User: Which surface of the DUF2533 domain-containing protein from Bacillales does this antibody Fv cover?

Target: MRILPTVYKAKSEIARLEKYVFLAESYGEQTLEKQIIKHYAYIGSISKTVAHLNEKRANEGLAPIELSYAKEVIQSKPADALHRMVRTRYRQKMRHLQY

Starting Fv: VH: EVKLEESGGGLVQPGGSMKLSCAASGFSIEYEEIDWVRQSPEKGLEWVAEIKNKYNNFAIHYAESVKGRFTVSRDDSKSSVYLQMNSLRAEDTGIYYCSGGRGAYWGQGTLVTVSA VL: QVVLTQSPGIMSASPGEKVTITCSASSSVYSMYWFQQKPGTSPKLWIYSTSNLVSGVPARFRGSGSGTSYSLTISRMEAEDAATYYCQQKTYYPKTFGGGTKLEIK

Predicted starting complex, target first:
Amino acid sequence: MRILPTVYKAKSEIARLEKYVFLAESYGEQTLEKQIIKHYAYIGSISKTVAHLNEKRANEGLAPIELSYAKEVIQSKPADALHRMVRTRYRQKMRHLQY
Amino acid sequence: EVKLEESGGGLVQPGGSMKLSCAASGFSIEYEEIDWVRQSPEKGLEWVAEIKNKYNNFAIHYAESVKGRFTVSRDDSKSSVYLQMNSLRAEDTGIYYCSGGRGAYWGQGTLVTVSA
Amino acid sequence: QVVLTQSPGIMSASPGEKVTITCSASSSVYSMYWFQQKPGTSPKLWIYSTSNLVSGVPARFRGSGSGTSYSLTISRMEAEDAATYYCQQKTYYPKTFGGGTKLEIK
């Protein structure tokens, strides 16, 4: 991100990011899977997401989530647009580690 | 099921005070920005106030018509947002909604009537 | 503050007609939001960030515009589309709504 994009590319990225923000902020947490997806969108690290959720779950008397389960949820077939976006980010991060 | 529910409305005399509550269920309000919006036949929909989430330092904004008279607050441990209304005027009469999810969630509204 | 002027205030359309509702801003905004409201119910977000349909909104709806001029279009009016539609800007505080457009079925 060292080069300022052209105006048209910048407008396109703004539109994409606005959609992403809306989807995350309007995302429900009715299920554990949705909780994982939403909190991962905000936190950006699956391990930190699991730690955050487990802190909340302990306060509610719920069993902790395993990291492997959260990874499985993120990588599973997308149930919705936000799930697809965060899965894409996860896969890009994994591919980037190969550079 | 995601749900927002307002309560606390009723009849109040001009100059009086009232506190509205907005209770969320089916989701954590940790990430929510909550707006209060009111509706009347004369003015239609009117934005009243916004309280942002903890990641935005709980920043608060008010409509000019209510600044100094209304105070918004939140208690994330109770999944609730509050609107304290003081020095009420006839023009504050309306149905008060809380709204989250950038407008995707609205409660059913609570009626506030300011009349002598 | 940014004043939103909706036009028309009230309109009627026959089934199958194309409907266009406009929202004019007193100064430029980055995007527009649209709400549908039926009597006795809360407003429902219908279109976000100018052109994105909320999940479950029929594909016959379209949002468009930029700057000071925005619109909501229904390609083919249906009876269930009769409602009041409001535009909203969130670019500048205070957030503001348009005065509403009551859409009736003929």

Advisor: A mostly helical one. With each chain numbered sequentially, heavy CDR-H1 lies against target K38, H39, Y42, H52 and K56. Heavy CDR-H3 meets target V21, F22, E25 and S26, while light framework residues L45 and Y48 also rest on F22. All structures and binding effects here are computed, not measured. Each step is compared with the reference, the best design up to that point.

User: What does heavy Y105→W, in CDR-H3, do?

Advisor: It is expected to enhance affinity greatly, and the variant becomes the reference. The tyrosine lies on target S26 and hydrogen-bonds to its backbone. Tryptophan gives up that bond but covers both S26 and Y27, suggesting that broader aromatic packing is worth more here. Heavy S28 also gains hydrogen bonds to target E29 and H39.

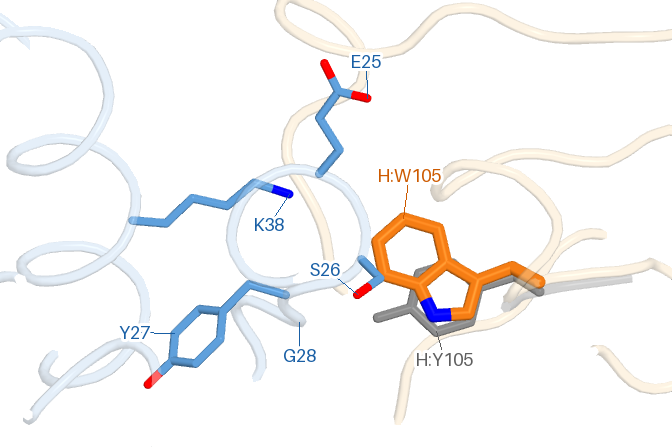
Heavy Y105→W beside target S26 and Y27, with the old side chain gray, the new one orange and target residues blue. In every panel, a dashed line is a polar contact in that particular model; the text counts only contacts that most of the models share.

User: How about heavy G26→D in CDR-H1 with G101→P in CDR-H3?

Advisor: The pair is far inferior by the score and is dropped. In the reference, heavy G26 makes a backbone hydrogen bond with target E29, and heavy G101 grazes target F22, E25 and S26. The variant has no reliable pose. Either loop may need glycine's flexibility, but the two effects cannot be separated.

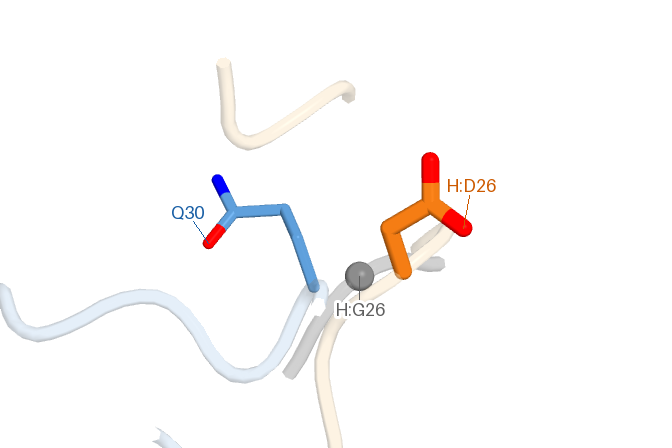
Heavy G26→D near target Q30.

User: And heavy R102→K in CDR-H3 with light V54→I in CDR-L2?

Advisor: The predicted effect is negative, so the reference stands. Lysine keeps arginine's salt bridge to target E25 and its packing on F22, but no longer reaches V21. Isoleucine sits more firmly on target F22 than valine does. Heavy S28 loses its hydrogen bonds to target E29 and H39, so preserving the charge does not preserve the whole interface.

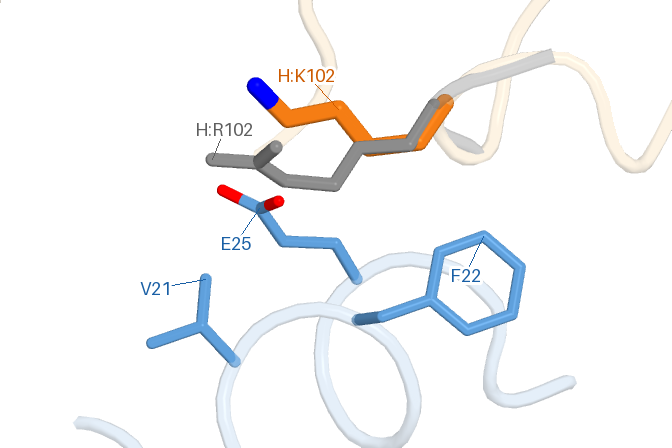
Heavy R102→K with target V21, F22 and E25.

User: What if heavy R102→W comes with light Y48→V in the framework?

Advisor: That is predicted to diminish binding sharply, and neither is kept. No dependable pose emerges. Tryptophan cannot replace arginine's salt bridge to target E25, and valine removes a ring that rests on target K19 and F22. Either change could be responsible.

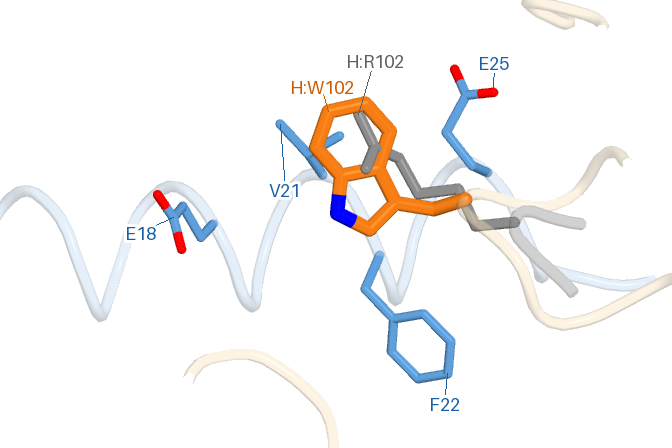
Heavy R102→W with target E18, V21, F22 and E25.

User: What about heavy E30→Y alone, in CDR-H1?

Advisor: It is expected to reduce affinity greatly and is set aside. The glutamate hydrogen-bonds to target H52 and forms a salt bridge with K56. Losing that charge pair may matter in this version of the loop, though the tyrosine's placement is too uncertain to tell.

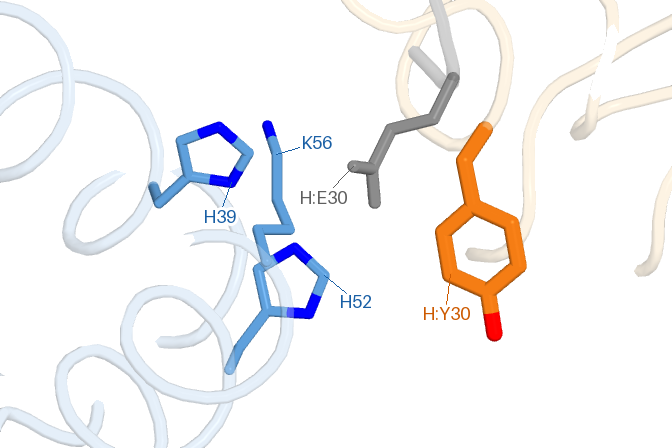
Heavy E30→Y near target H39, H52 and K56.

User: Next, heavy G26→F, Y31→R and E32→W in CDR-H1, plus A104→N in CDR-H3?

Advisor: The predicted effect is strongly negative, and the reference holds. Heavy Y31 ordinarily rests on target H39 and Y42, heavy E32 pairs with target K38, and heavy G26 bonds to target E29; heavy A104 only brushes the surface. Arginine near K38 could be repelled, but with no trustworthy pose, no single mutation can be blamed.

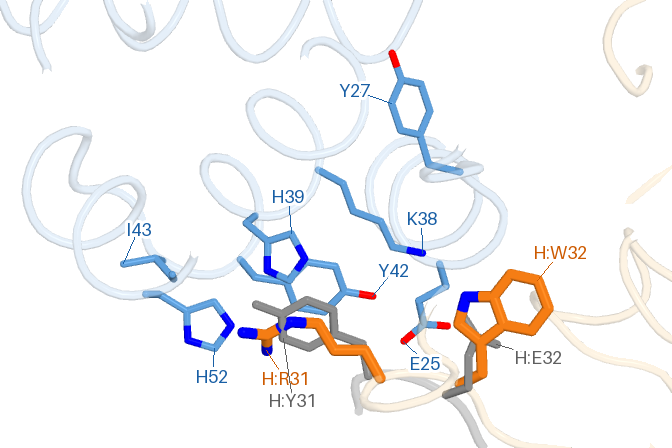
Heavy Y31→R and E32→W near target K38, H39 and Y42.

User: How does heavy R102→S fare with light Y30→R in CDR-L1?

Advisor: This pair is predicted to boost binding and becomes the reference. Serine still touches target F22 and trades the salt bridge to E25 for a hydrogen bond. Light R30 forms a salt bridge with target E18, where the tyrosine has no lasting contact. That new charge pair may outweigh the losses, which include heavy S28's hydrogen bonds to target E29 and H39, but neither mutation is tested alone.

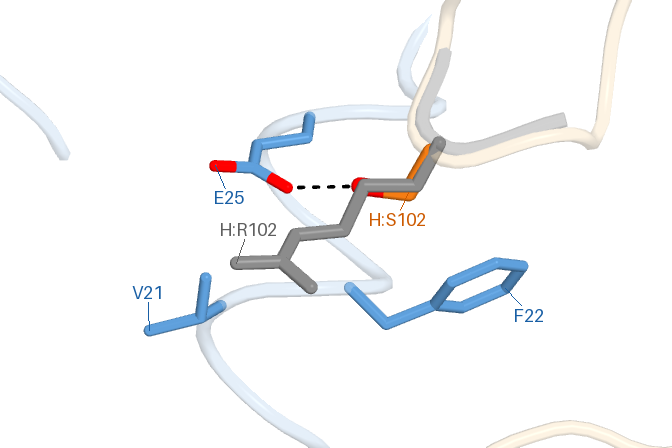
Heavy R102→S with target V21, F22 and E25.

User: What happens on reverting with heavy W105→Y?

Advisor: The reversion is inferior by the score, so tryptophan stays. Tyrosine recovers its hydrogen bond to the target S26 backbone but leaves Y27 uncovered. Heavy G26 loses its bond to target E29, while light S31 and S49 gain bonds to target E18. Again, covering Y27 seems the better trade.

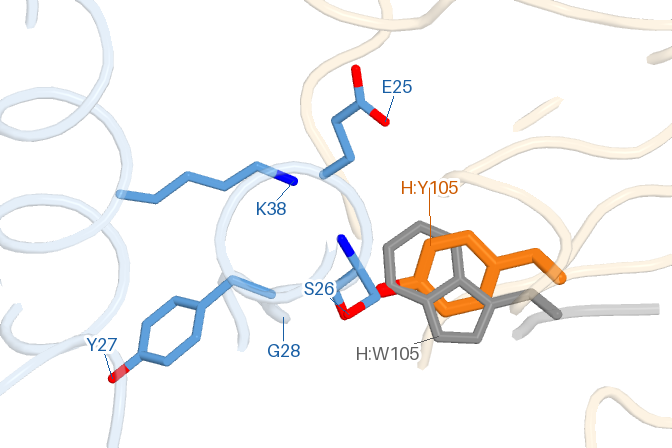
Heavy W105→Y beside target S26 and Y27.

User: And heavy Y31→L?

Advisor: Predicted binding is essentially unchanged, and the mutation is not adopted. Leucine lacks tyrosine's hydrogen bond to target H39 but packs against K38, H39 and Y42. Heavy G26 and S28 also lose backbone bonds to target E29. Nonpolar bulk apparently serves position 31 about as well as a hydrogen-bonding ring.

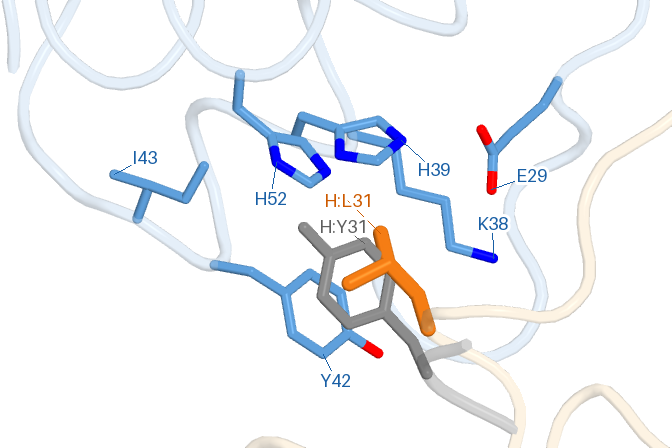
Heavy Y31→L against target K38, H39 and Y42.

User: What of heavy S28→G and Y31→H, with light S49→G and N52→Q in CDR-L2?

Advisor: The set is far inferior by the score and is discarded. Histidine keeps tyrosine's contacts, and both light positions still only skim the target. Heavy G28, however, loses serine's hydrogen bonds to target E29 and K56. The heavy G26 bond to E29 and the light R30 salt bridge to target E18 vanish too. New hydrogen bonds to target H39 and E18 apparently fail to compensate.

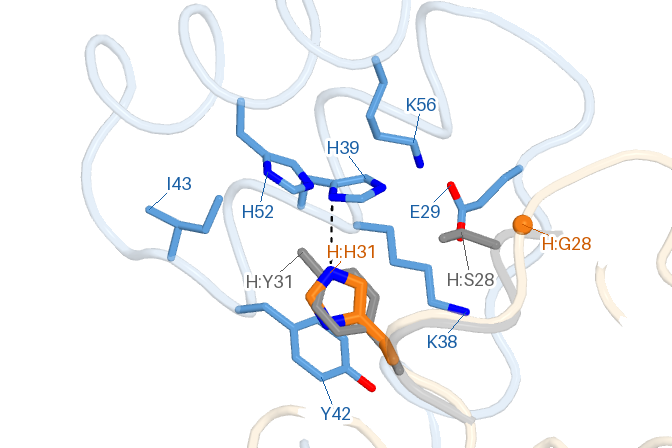
Heavy Y31→H and S28→G near target E29, H39, Y42 and K56.

User: What does heavy G101→Y do by itself?

Advisor: It is predicted to diminish binding severely, so glycine remains. The glycine lies just off target F22, E25 and S26, and the variant cannot be placed with confidence. Taken with the earlier proline variant, this suggests that the position has little room or needs a flexible backbone.

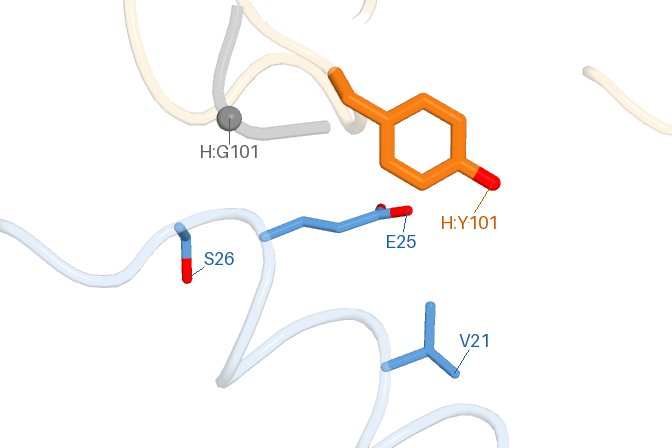
Heavy G101→Y laid onto the reference's pose, near target V21, E25 and S26.

User: How about heavy E32→T with light T50→A in CDR-L2?

Advisor: The predicted effect is positive, and both enter the reference. Threonine gives up the salt bridge to target K38, and light position 50 has no persistent contact before or after. Elsewhere, heavy S28 regains its bond to target H39, and heavy E33 no longer sits close to the like-charged target E25. Less repulsion may help, but the mutated residues' own contacts do not explain the gain.

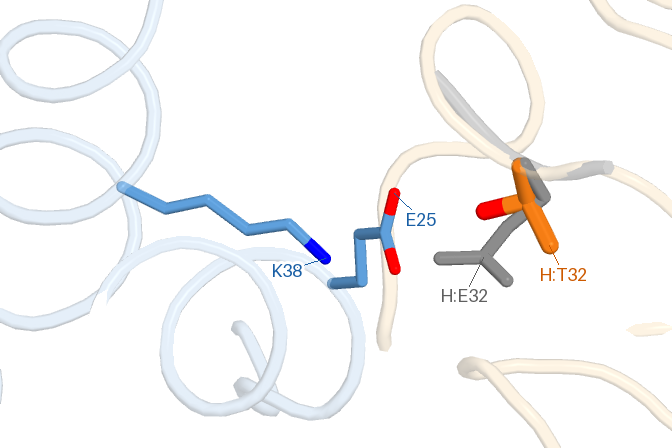
Heavy E32→T near target E25 and K38.

User: And heavy Y31→M with heavy Y55→F in CDR-H2?

Advisor: The pair is level with the reference by the score and is not taken up. Methionine stays on target H39 and Y42 without tyrosine's hydrogen bond, while phenylalanine brings position 55 onto Y42. Heavy K54 replaces heavy E30 in bonding to target H52. The gains and losses seem to cancel.

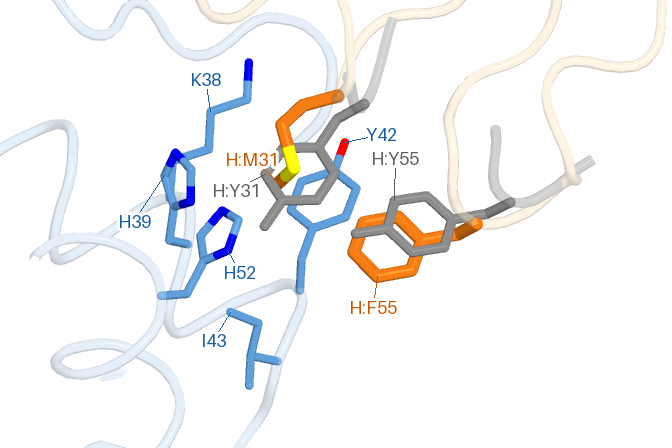
Heavy Y31→M and Y55→F near target H39, Y42 and H52.

User: What about heavy S28→N, E30→D and W105→Y, plus heavy K52→R in CDR-H2?

Advisor: Together they are expected to reduce affinity steeply, and none is retained. Asparagine loses serine's hydrogen bonds to target E29, H39 and K56. The shorter aspartate no longer engages target H52 or K56, and heavy Y31 shifts from target Y42 toward H52. Heavy position 52 stays out of contact. Y105 again uncovers target Y27, a likely part of the cost given its effect alone.

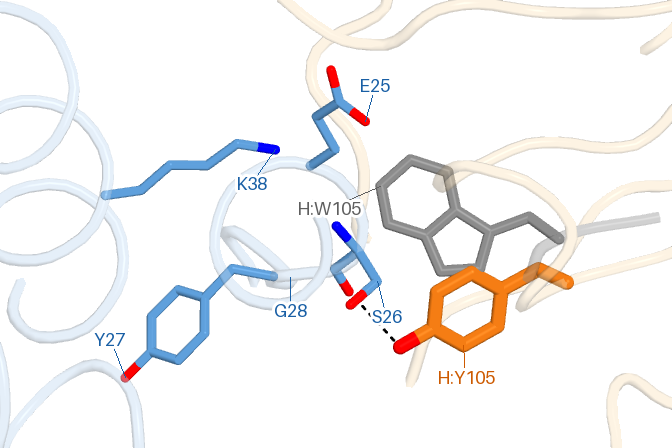
Heavy W105→Y beside target S26 and Y27.

User: What if heavy S28→N, E30→Y, Y31→M and Y55→F are combined?

Advisor: The combination is superior by the score and becomes the reference. N28 keeps hydrogen bonding to target E29 and now packs on E29 and K56. Y30 exchanges the salt bridge for packing across target H39, H52 and K56, and hydrogen-bonds to H39. M31 covers target K38, H39 and Y42, F55 reaches Y42 and I43, and heavy K54 bonds to H52.

Y30 fares badly alone in an earlier reference, and M31 with F55 is neutral, so these residues probably depend on one another. Y30 may be taking over the H39 bond that Y31 vacates.

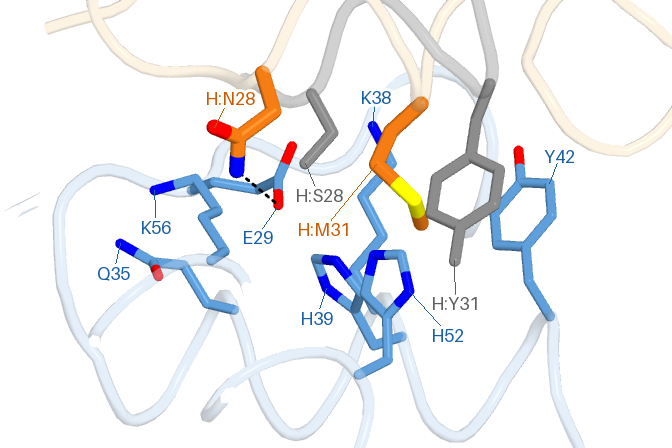
Heavy S28→N and Y31→M near target E29, K38, H39, Y42 and K56.

User: And heavy F55→W?

Advisor: No real change in affinity is predicted, so phenylalanine stays. Tryptophan rests on the same target residues, Y42 and I43, and heavy K54 loses its bond to target H52. The larger ring seems to add nothing useful.

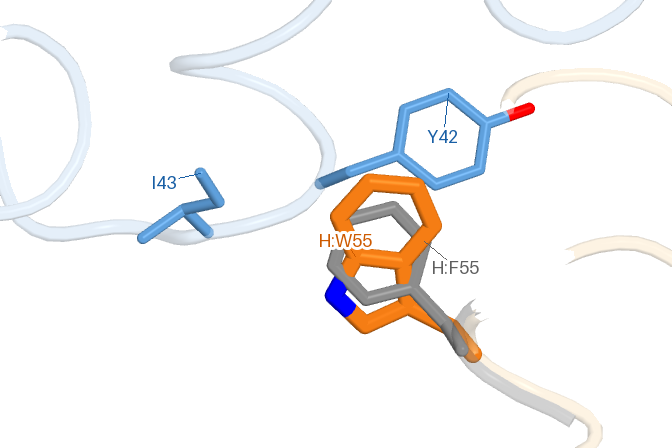
Heavy F55→W against target Y42 and I43.

User: How does heavy W105→Q do with light S49→K?

Advisor: The pair is predicted to diminish binding and is not kept. Glutamine hydrogen-bonds to the target S26 backbone but loses the packing on S26 and Y27. Lysine moves light position 49 into firmer contact with target E18, without a salt bridge. The missing tryptophan is the likelier cause, in line with the tyrosine comparisons.

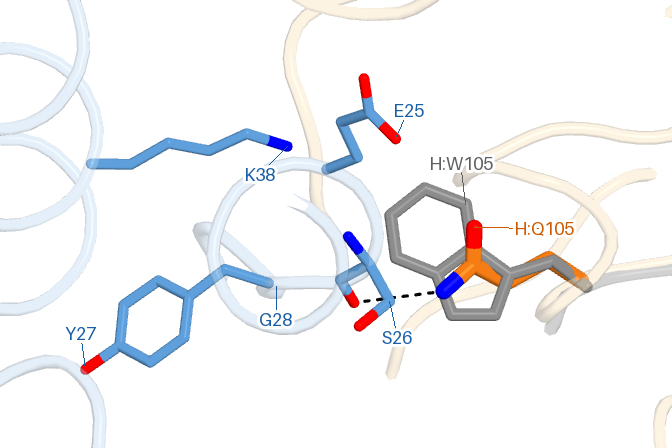
Heavy W105→Q beside target S26 and Y27.

User: Which design is best overall, and what does this target want?

Advisor: The best carries heavy S28→N, E30→Y, Y31→M, E32→T, Y55→F, R102→S and Y105→W, with light Y30→R and T50→A. It is far superior to the start by the score, and its modelled interface is confident.

Final Fv: VH: EVKLEESGGGLVQPGGSMKLSCAASGFNIYMTEIDWVRQSPEKGLEWVAEIKNKFNNFAIHYAESVKGRFTVSRDDSKSSVYLQMNSLRAEDTGIYYCSGGSGAWWGQGTLVTVSA VL: QVVLTQSPGIMSASPGEKVTITCSASSSVRSMYWFQQKPGTSPKLWIYSASNLVSGVPARFRGSGSGTSYSLTISRMEAEDAATYYCQQKTYYPKTFGGGTKLEIK

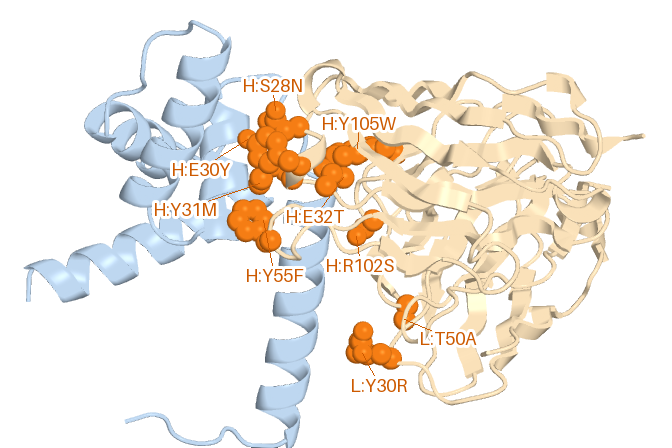
The whole final complex, with the target pale blue, the binder pale orange and side chains that differ from the start as orange spheres.

The predictions most clearly favor tryptophan at heavy 105, covering target S26 and Y27. Around target K38, H39, Y42 and I43, they favor nonpolar packing from heavy M31 and F55, provided it comes with heavy N28 at target E29 and heavy Y30 across H39, H52 and K56. Target F22 stays covered by light L45 and Y48 and by heavy S102, whose hydroxyl bonds to target E25.

Charge pairs appear negotiable: the starting salt bridges to target E25, K38 and K56 are all gone. Light R30 arrives in a favorable step, though its bridge to target E18 is not among the final design's main contacts.

The predictions argue against enlarging heavy G101, trading heavy W105 for a hydrogen bond, or introducing heavy Y30 on its own. They also lean toward keeping heavy G26 and light Y48, although those are only changed alongside other mutations.